# A minibinder against an alphaproteobacterial N-acetylmuramoyl-L-alanine amidase: side chains at the interface

The target is an N-acetylmuramoyl-L-alanine amidase from Alphaproteobacteria, possibly a single domain of it. Enzymes of this family cut the bond between sugar and peptide in the bacterial cell wall. The binder is a 77-residue minibinder.

Target sequence: MKIITGKHSPNFNDRKSHIDIIVIHYTGMKSEHEALDHLCNKSSKVSSHYLINFLGGIYSLVDEEKRAWHAGVSCWNGDNDINSSSIGIELENPGHDFGYKPFTNPQMVSLESLIRYLISKYNIPLHNIVGHSDIAPLRKKDPGELFDWKRLAKKNLSIWPKKSSVNPFNNICIGEKSKSVLEVQEALSDIGYKINKDGYFGNETQLVLKAFQRRFGSGKFDGYFDNITGMLIHSIKSLTKI

Starting binder sequence: MSKLPPGNYTLTIWVEKGEDHLNIKLEDEDGNLIPLTQKPLSDDIPVEESVDMVIKTVAEYYGIKNLKVKVDLKGLQ

Here is the predicted structure of the unmutated complex.
């Protein structure tokens, strides 16, 4: 794994917690040059530890020991300072605003090597390899539905739901207030999502379900609850108990 | 945008003597440079395989149908 040298971001401060999370982003910009300029410009007030361009080139922009400014307002497993507890990796991709497309094979090969290195170095649990949309589901979509989480899981670099899982949840509908909604909210919270456990299936619950489905739901991510979504939530929850 | 207009493009890939990376540029018919980057050479992958990956990836990423490729690896000799 070789790093492209000569690019550094000034946008960092000291960490307040251990590194135990990897957050995958996309750049959401038209080019590598624009993304690097943005991430390395002091006035942007944003950064990441790594950027992987569409050819699989890896930039190290912020020292791993330092807190990069990539997560924004976010939460995972009750941790509200994800910048401090995580490594941020940006994948060059135009994103949903500028012509969202599949990630390239060279990008995924480089990402796999980088994640393997980071997991080994920091003893990061596989369920803490997450997307920006997982830690900030109300405001972010990245890395998005074309990111191949299953490919990572096959290499023991993430988690993926098991086939033939049971759905223990009752069906729930948008607008419903019930114990059944509360049970789904509690399961999403146990996985790591910030969600109000108020038993009301409103916009917040729909957006969290949408983020979950975007990652694990084979192309359907409308934020509606169905039998398949319940099976997937149950399966993923069982993988995160450790 | 990431997809380029239909047209003829030239991809140039070279290694300078003493460098450990591929230099890569993409030009349209008018010679206007579409900025690309460098790809570090790997000890684990033959350089010819790295060149083929770059060509394939550039063509697919930009949706280029007519790509002329120039490769100069003399810097590795």
């Amino acid at each position: 794994m070789k790093i492209i040298t000569g690019k550094h971001s000034p946008n960092f401060n000291d960490r307040k917690s251990h590194i135990d999370i990897i957050v995958i982003h996309y750049t959401g910009m038209k080019s590598e040059h624009e993304a690097l300029d943005h991430l390395c410009n002091k006035s942007s007030k944003v950064s990441s530890h790594y950027l992987i361009n569409f050819l699989g080139g890896i930039y190290s922009l912020v020292d791993e020991e330092k807190r990069a400014w990539h997560a924004g307002v976010s939460c995972w497993n009750g941790d509200n300072d994800i910048n401090s507890s995580s490594i941020g990796i940006e994948l060059e991709n135009p994103g949903h605003d500028f012509g969202y497309k599949p990630f390239t094979n060279p990008q995924m090969v480089s990402l796999e090597s980088l994640i393997r290195y980071l997991i080994s170095k920091y003893n990061i649990p596989l369920h803490n390899i997450v997307g920006h949309s997982d830690i900030a589901p109300l405001r972010k979509k990245d890395p998005g539905e074309l990111f191949d989480w299953k490919r990572l899981a096959k290499k023991n670099l993430s988690i993926w739901p098991k086939k033939s899982s049971v759905n223990p949840f009752n069906n729930i509908c948008i607008g419903e207030k019930s114990k059944s909604v509360l049970e789904v909210q509690e399961a999403l919270s146990d996985i790591g999502y910030k969600i109000n456990k108020d038993g009301y299936f409103g916009n917040e619950t729909q957006l969290v379900l949408k983020a979950f489905q975007r990652r694990f739901g084979s192309g359907k991510f409308d934020g509606y609850f169905d039998n398949i979504t319940g099976m997937l939530i149950h399966s993923i929850k069982s993988l995160t108990k450790i | 945008m990431s997809k380029l207009p239909p047209g003829n493009y030239t991809l140039t890939i070279w290694v300078e003597k003493g460098e450990d990376h591929l230099n890569i540029k993409l030009e349209d018919e008018d010679g206007n440079l579409i900025p690309l980057t460098q790809k570090p050479l790997s000890d684990d992958i033959p350089v010819e395989e790295s060149v083929d990956m770059v060509i394939k990836t550039v063509a697919e990423y930009y949706g280029i149908k007519n790509l002329k490729v120039k490769v100069d690896l003399k810097g590795l000799q």

## The site and the starting contacts

Structures and outcomes here are all computed; nothing has been measured, and whether any design really binds is unknown. Each trial alters the reference, meaning the best design so far, and is compared with it.

The target's site is mostly loop. Phe54 and Leu55 offer hydrophobic surface, with Thr104 and Pro106 close by. Lys2 and Ile4 lie on another loop stretch, while Glu32 and Lys101 bring opposite charges.

The starting binder meets this surface with strand 3 and helix 1. On the strand, Leu36 packs against target Phe54, Thr37 hydrogen-bonds to target Glu32, the Lys39 side chain hydrogen-bonds to the backbone of target Leu55, and Pro40 rests on target Lys2 and Ile4. On the helix, Thr57, Val58, Tyr61 and Tyr62 all touch target Phe54. Thr57 also reaches Leu55, Thr104 and Pro106, and Tyr61 reaches Lys101 and Thr104.

## Strand 3, the N-terminal loop and helix 1

Trial 1 makes the replacement Pro40Leu, at the end of strand 3. Predicted binding is reduced, and the reference stays as it is. Pro40 packs against the target's Lys2 and Ile4, whereas the model cannot place Leu40 with confidence. The likely cost is a dependable contact, given up for a larger, more flexible side chain.

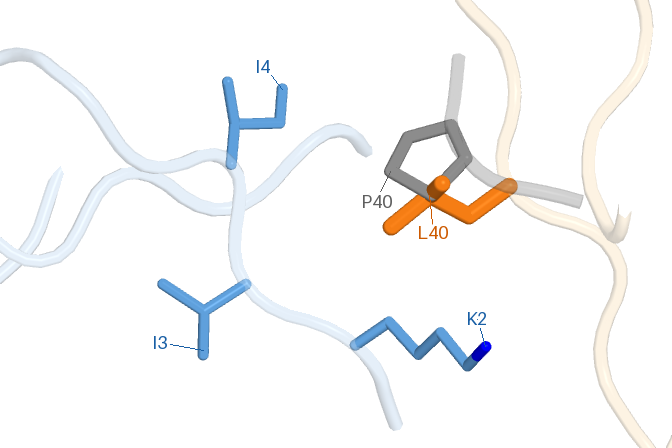
Close-up of Pro40Leu, with the old side chain in gray, the new one in orange and target residues Lys2, Ile3 and Ile4 in blue. In every panel, a dashed line is a polar contact in that particular model; some don't hold up in repeat predictions, and the text doesn't count them.

Trial 2 combines Ser2Asn, in the N-terminal loop, with Tyr62Leu, on helix 1. The variant is a poorer predicted binder, so the reference is kept. Ser2 only grazes the target's Phe98, Gly99 and Lys101, but Tyr62 packs on target Phe54. Neither new side chain has a trustworthy position. Losing an aromatic partner for Phe54 may contribute, though the pair cannot be separated.

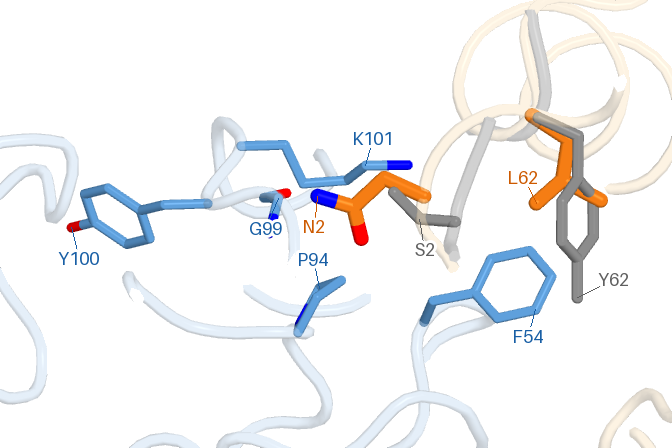
Close-up of Ser2Asn and Tyr62Leu, with the variant laid onto the earlier design's pose, beside target residues Phe54, Pro94, Gly99, Tyr100 and Lys101.

Trial 3 tests Pro35Leu, on strand 3. Predicted binding is greatly improved, and this design becomes the reference. Pro35 has no lasting contact with the target; Leu35 packs on target Phe54. Elsewhere, Thr37 no longer packs on Glu32, although it still hydrogen-bonds there, and Tyr61 no longer packs on Thr104. Added hydrophobic contact with Phe54 probably outweighs these losses.

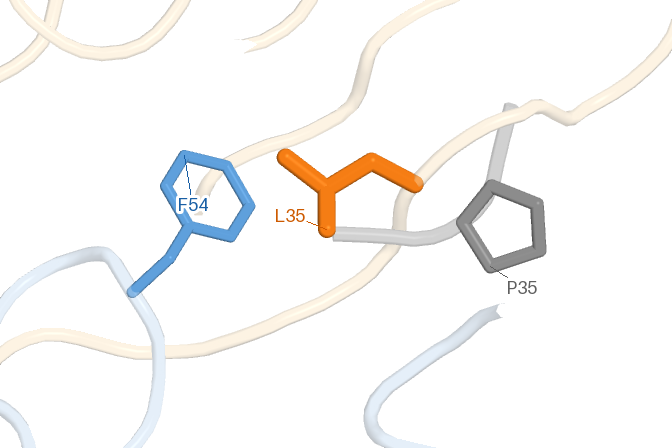
Close-up of Pro35Leu beside target residue Phe54.

Trial 4 pairs Thr37Ser, on strand 3, with Tyr61Phe, on helix 1. The result is expected to be a weaker binder, and the reference is unchanged. Ser37 keeps the hydrogen bonds to target Glu32 and Asn53. Phe61 still packs on target Phe54 and Lys101, and its backbone still hydrogen-bonds to Lys101. The listed contacts therefore do not explain the drop. The edits remove a methyl group and a hydroxyl group respectively, and either loss could matter.

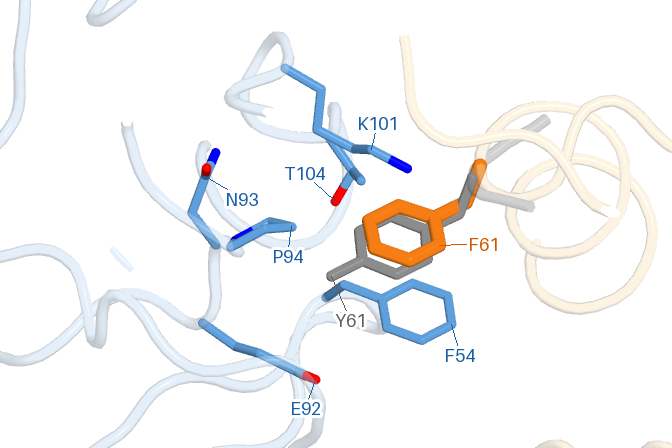
Close-up of Tyr61Phe beside target residues Phe54, Glu92, Asn93, Pro94, Lys101 and Thr104.

## Strand 2, helix 1 and the loop near Lys2

Trial 5 introduces Ile24Phe on strand 2. It is predicted to be strongly deleterious, and the reference remains in place. Ile24 makes slight contact with the target's Leu55, while Phe24 packs on it more fully. More contact does not bring better predicted binding here; the bulk of the aromatic ring may carry a cost that the contacts do not show.

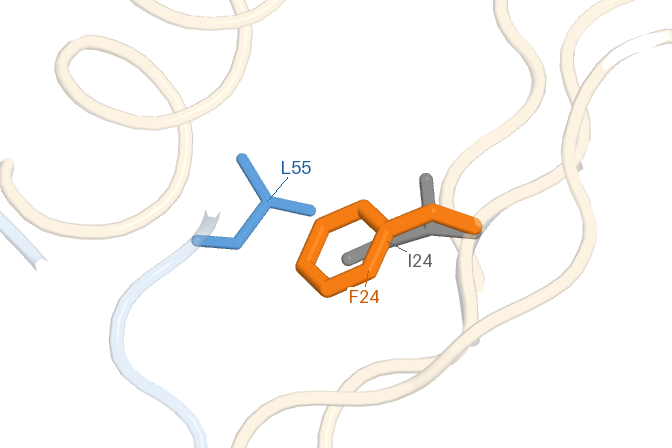
Close-up of Ile24Phe beside target residue Leu55.

Trial 6 joins Ile34Val, on strand 3, to Met53Phe, on helix 1. Predicted binding falls sharply, and the reference is retained. Ile34 has no steady contact with the target, but Met53 packs on target Pro106. Both new side chains are uncertain in the model. The loss of Met53's contact is a plausible contributor, without being isolated as the cause.

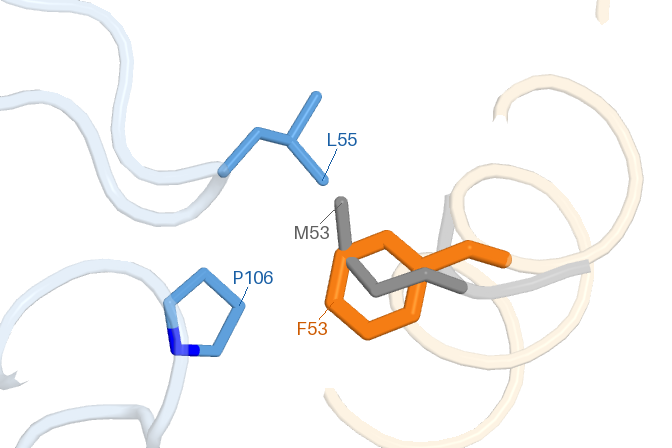
Close-up of Met53Phe beside target residues Leu55 and Pro106.

Trial 7 changes one helix 1 residue, Thr57Tyr. The variant is a much poorer predicted binder, and the reference carries on. Thr57 touches four target residues: Phe54, Leu55, Thr104 and Pro106. Tyr57 has no reliable placement among them. A likely reason is size, since a large aromatic ring replaces a small side chain at a point of close contact.

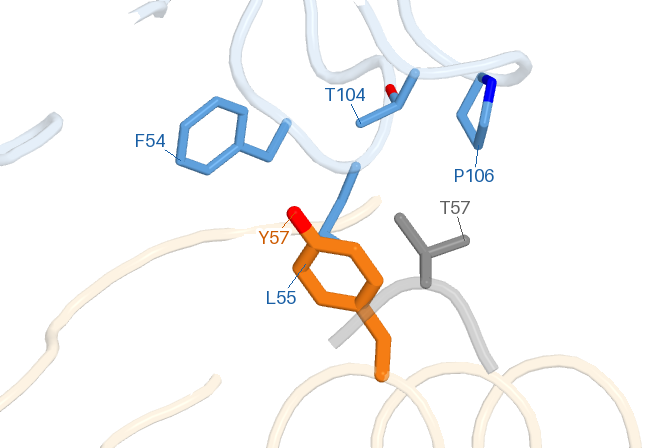
Close-up of Thr57Tyr beside target residues Phe54, Leu55, Thr104 and Pro106.

Trial 8 applies Pro40Ile, at the end of strand 3, plus Leu41Ile, in the loop that follows. This design is expected to be a weaker binder, and the reference holds. Ile40 still packs on target Lys2 and Ile4, and the backbone of residue 41 still hydrogen-bonds to Lys2. The contacts leave the result unexplained. One possibility, consistent with Pro40Leu, is that proline's rigid ring helps at position 40, but Leu41Ile could also be responsible.

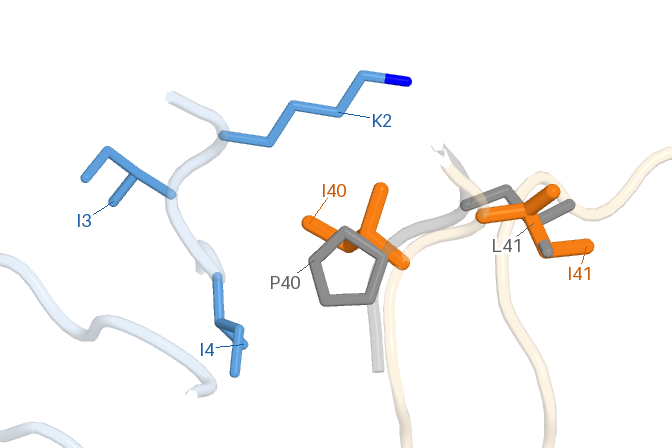
Close-up of Pro40Ile and Leu41Ile beside target residues Lys2, Ile3 and Ile4.

Trial 9 brings together Pro5Lys, in the N-terminal loop, and Met53Phe, on helix 1. The combination is predicted to be strongly deleterious, leaving the reference as before. Pro5 has no steady target contact, and Met53 again supplies packing on target Pro106. The model is unsure of both Lys5 and Phe53. Met53Phe has now accompanied a large loss with two different partners, which makes it suspect but does not settle its share.

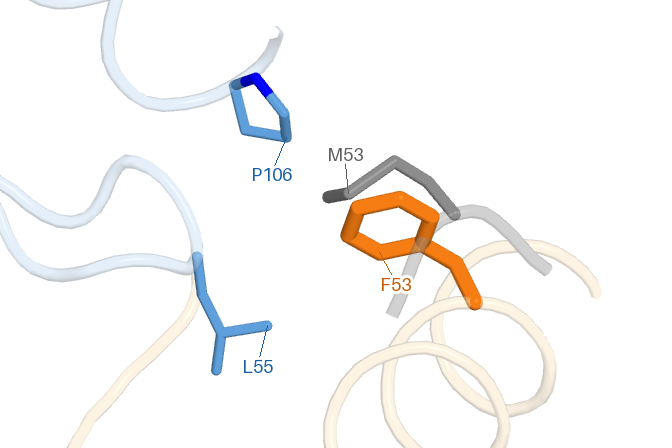
Close-up of Met53Phe, from the pair with Pro5Lys, beside target residues Leu55 and Pro106.

Trial 10 couples Ser42Gln, in the loop after strand 3, with Ser50Thr, on helix 1. Predicted binding is improved, and the pair is carried into a new reference. Ser42 scarcely meets the target's Lys2, whereas the Gln42 side chain packs on it and hydrogen-bonds to its backbone. Residue 50 has no steady contact before or after. Elsewhere, binder Met1 now packs on target Lys30, and binder Asp20 forms a salt bridge with Lys2. Gln42's longer polar side chain may help, but the edits are not separated.

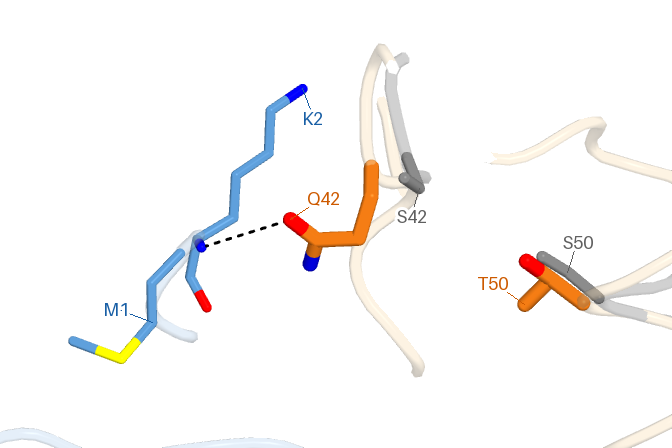
Close-up of Ser42Gln and Ser50Thr beside target residues Met1 and Lys2.

Trial 11 sets Gln42Ser, in the same loop, alongside Lys65Glu, in a loop after helix 1. Predicted binding is essentially unchanged, and the reference is not replaced. Ser42 gives up both the packing on target Lys2 and the hydrogen bond to its backbone; residue 65 has no steady target contact in either form. Gln42's contacts may therefore matter little, unless Lys65Glu offsets their loss.

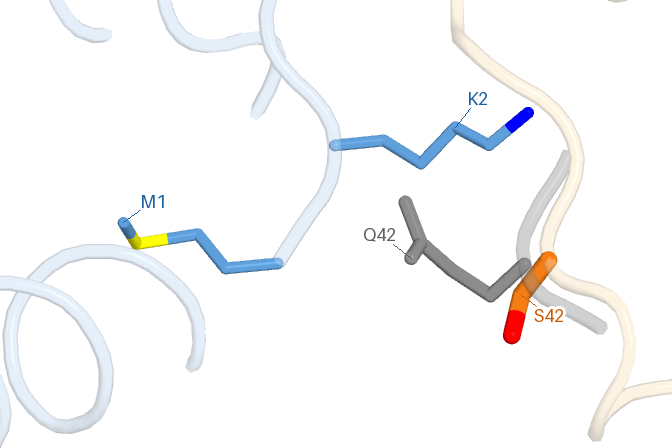
Close-up of Gln42Ser beside target residues Met1 and Lys2.

## Helix 1, strand 3 and the adjoining loops

Trial 12 places two replacements on helix 1, Val54Phe and Tyr62Gln. The variant is a far poorer predicted binder, and the reference stands. Val54 lightly touches target Leu55, and Tyr62 packs on target Phe54. In the new model the binder sits differently: Phe54 of the binder packs on the target's Pro102 and Leu146, while Gln62 has no steady contact. The larger side chain at 54 may favor the altered pose, but the loss of Tyr62 is a second candidate.

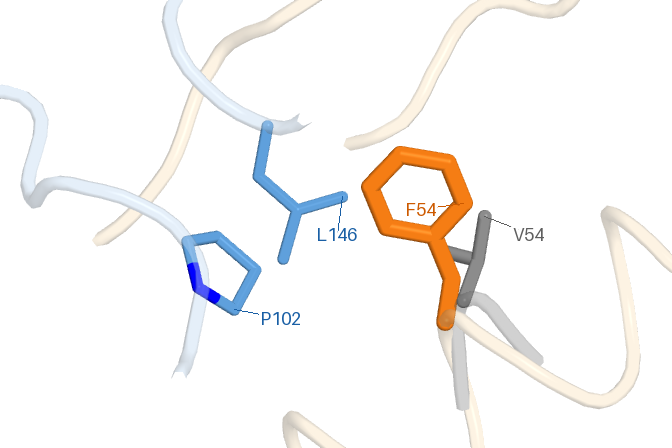
Close-up of Val54Phe, with the old binder laid onto the new pose, beside target residues Pro102 and Leu146.

Trial 13 carries two loop replacements, Asp20Asn and Leu41Asp. Predicted binding is reduced, and the reference is kept. Asp20 forms a salt bridge with target Lys2; Asn20, which lacks the charge, has no steady contact. The backbone of residue 41 hydrogen-bonds to Lys2 with either side chain. Loss of the charge pairing at Asp20 is a reasonable explanation, although Leu41Asp may also contribute.

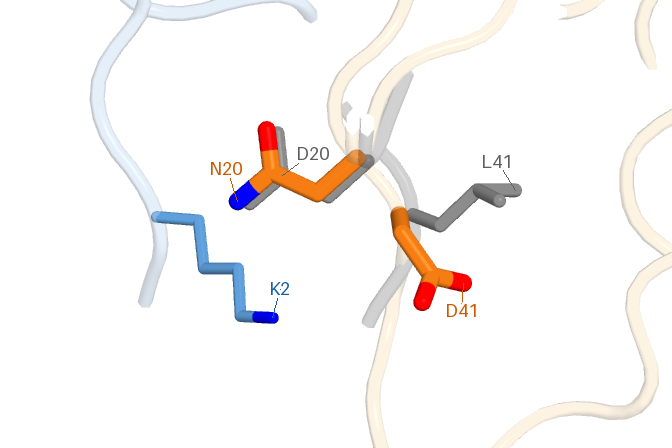
Close-up of Leu41Asp and Asp20Asn beside target residue Lys2.

Trial 14 returns to helix 1 with Val54Ile and Tyr61Asn. The design is predicted to be deleterious relative to the reference, which remains. Ile54 touches target Leu55 as lightly as Val54 does. Asn61 still packs on target Phe54 and keeps the backbone hydrogen bond to Lys101, but no longer packs on Lys101. The salt bridge between binder Asp20 and target Lys2 also disappears. The smaller, non-aromatic Asn61 probably covers less of the target, though Val54Ile is not excluded as a cause.

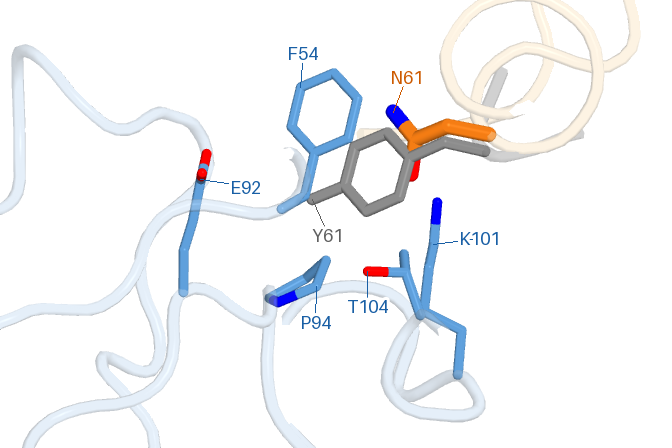
Close-up of Tyr61Asn beside target residues Phe54, Glu92, Pro94, Lys101 and Thr104.

Trial 15 also works on helix 1, with Met53Lys and Thr57Val. Predicted binding is greatly reduced, and the reference does not change. Met53 packs on target Pro106, but Lys53 has no steady contact. Val57 retains all four of Thr57's partners, and binder Ser2 gains packing on target Gly99. Exchanging a hydrophobic side chain for a charged one beside Pro106 is the more visible loss, yet Thr57Val may also play a part.

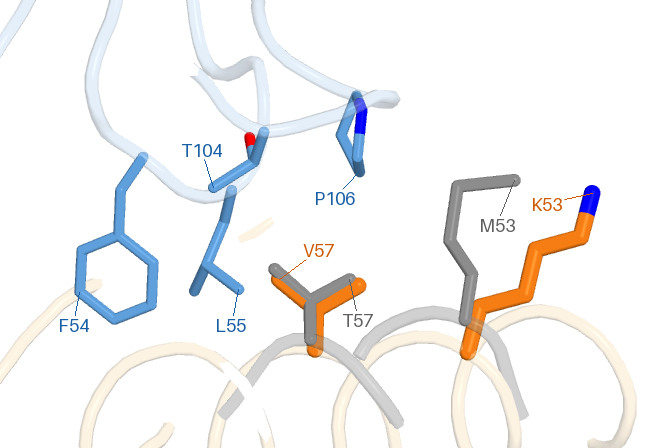
Close-up of Thr57Val and Met53Lys beside target residues Phe54, Leu55, Thr104 and Pro106.

Trial 16 unites Gln38Asn, on strand 3, with Tyr62Ala, on helix 1. The variant is expected to be a much weaker binder, and the reference is again retained. Asn38 packs on target Ile4 just as Gln38 does, while Ala62 loses the contact with target Phe54. Binder Met1 shifts from packing on Lys30 to packing on Phe54, with backbone hydrogen bonds to Lys30 and Glu92, and the Asp20 salt bridge with Lys2 is lost. Alanine is probably too small to replace Tyr62 against Phe54, but the effect is not isolated.

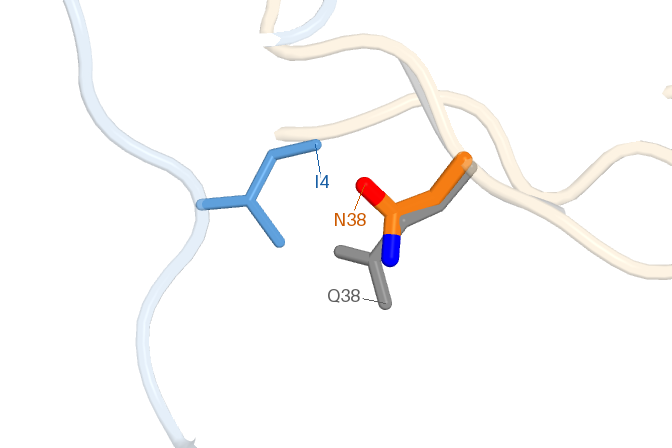
Close-up of Gln38Asn beside target residue Ile4.

Trial 17 matches His21Val, on strand 2, with Lys39Leu, on strand 3. Predicted binding is greatly improved, and the design becomes the reference. Residue 21 has no steady target contact in either form. The Lys39 side chain hydrogen-bonds to the backbone of target Leu55; Leu39 instead packs on Leu55, and binder Pro40 adds contact with target Ile3. Matching a hydrophobic side chain to Leu55 is a likely benefit, although His21Val may share the credit.

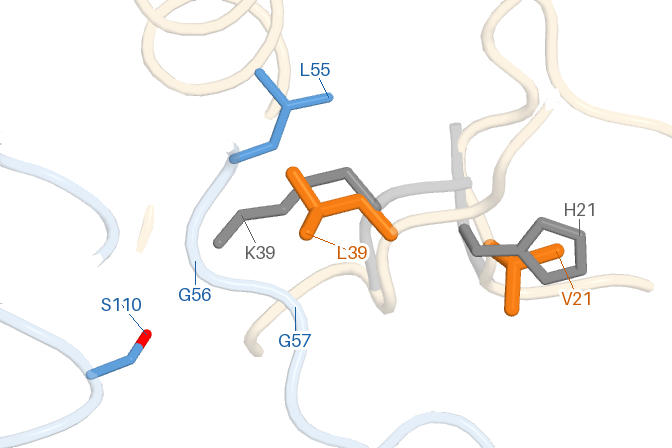
Close-up of Lys39Leu and His21Val beside target residues Leu55, Gly56, Gly57 and Ser110.

## The best design and what this target wants

The best design overall carries Pro35Leu, Ser42Gln, Ser50Thr, His21Val and Lys39Leu. It is a far better predicted binder than the starting design, and its interface is modelled with confidence.

Best binder sequence: MSKLPPGNYTLTIWVEKGEDVLNIKLEDEDGNLILLTQLPLQDDIPVEETVDMVIKTVAEYYGIKNLKVKVDLKGLQ

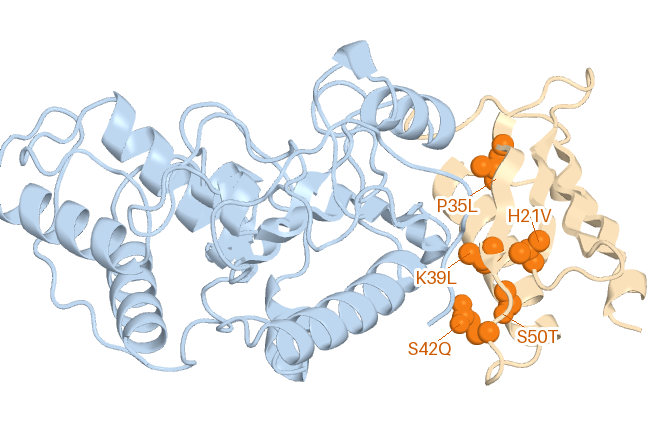
The whole complex, with the target in pale blue, the binder in pale orange and the side chains that differ from the start shown as orange spheres.

The predictions favor hydrophobic cover over the target's Phe54 and Leu55. The clearest evidence is Pro35Leu, which was tried alone and brings new packing on Phe54. Leucine at position 39 suits Leu55 in the model, with the caution that it arrived alongside His21Val. Hydrophobic contact is not enough by itself, however: Ile24Phe, also tried alone, increases packing on Leu55 and sharply reduces predicted binding.

Helix 1 appears to need side chains of particular sizes. Position 57 favors a small residue, since tyrosine alone is strongly unfavorable; threonine is the safest choice, because valine was tested only beside Met53Lys. Methionine at 53 is favored for its contact with Pro106, and every design with phenylalanine or lysine there fares much worse, always with a second edit present. Tyrosines at 61 and 62 are best kept against Phe54. All the designs that replace them are predicted to be poorer, but none isolates the tyrosine.

Near the target's Lys2 and Ile4, proline at 40 is favored over leucine, and probably over isoleucine. An acidic residue at 20 offers Lys2 a charge partner, although its removal was tested only with Leu41Asp. Glutamine at 42 makes good modelled contacts, but its value is uncertain because returning to serine, together with Lys65Glu, changes little. What the predictions advise against is bulk at tight points, charge beside Pro106, and judging a replacement by its contacts alone.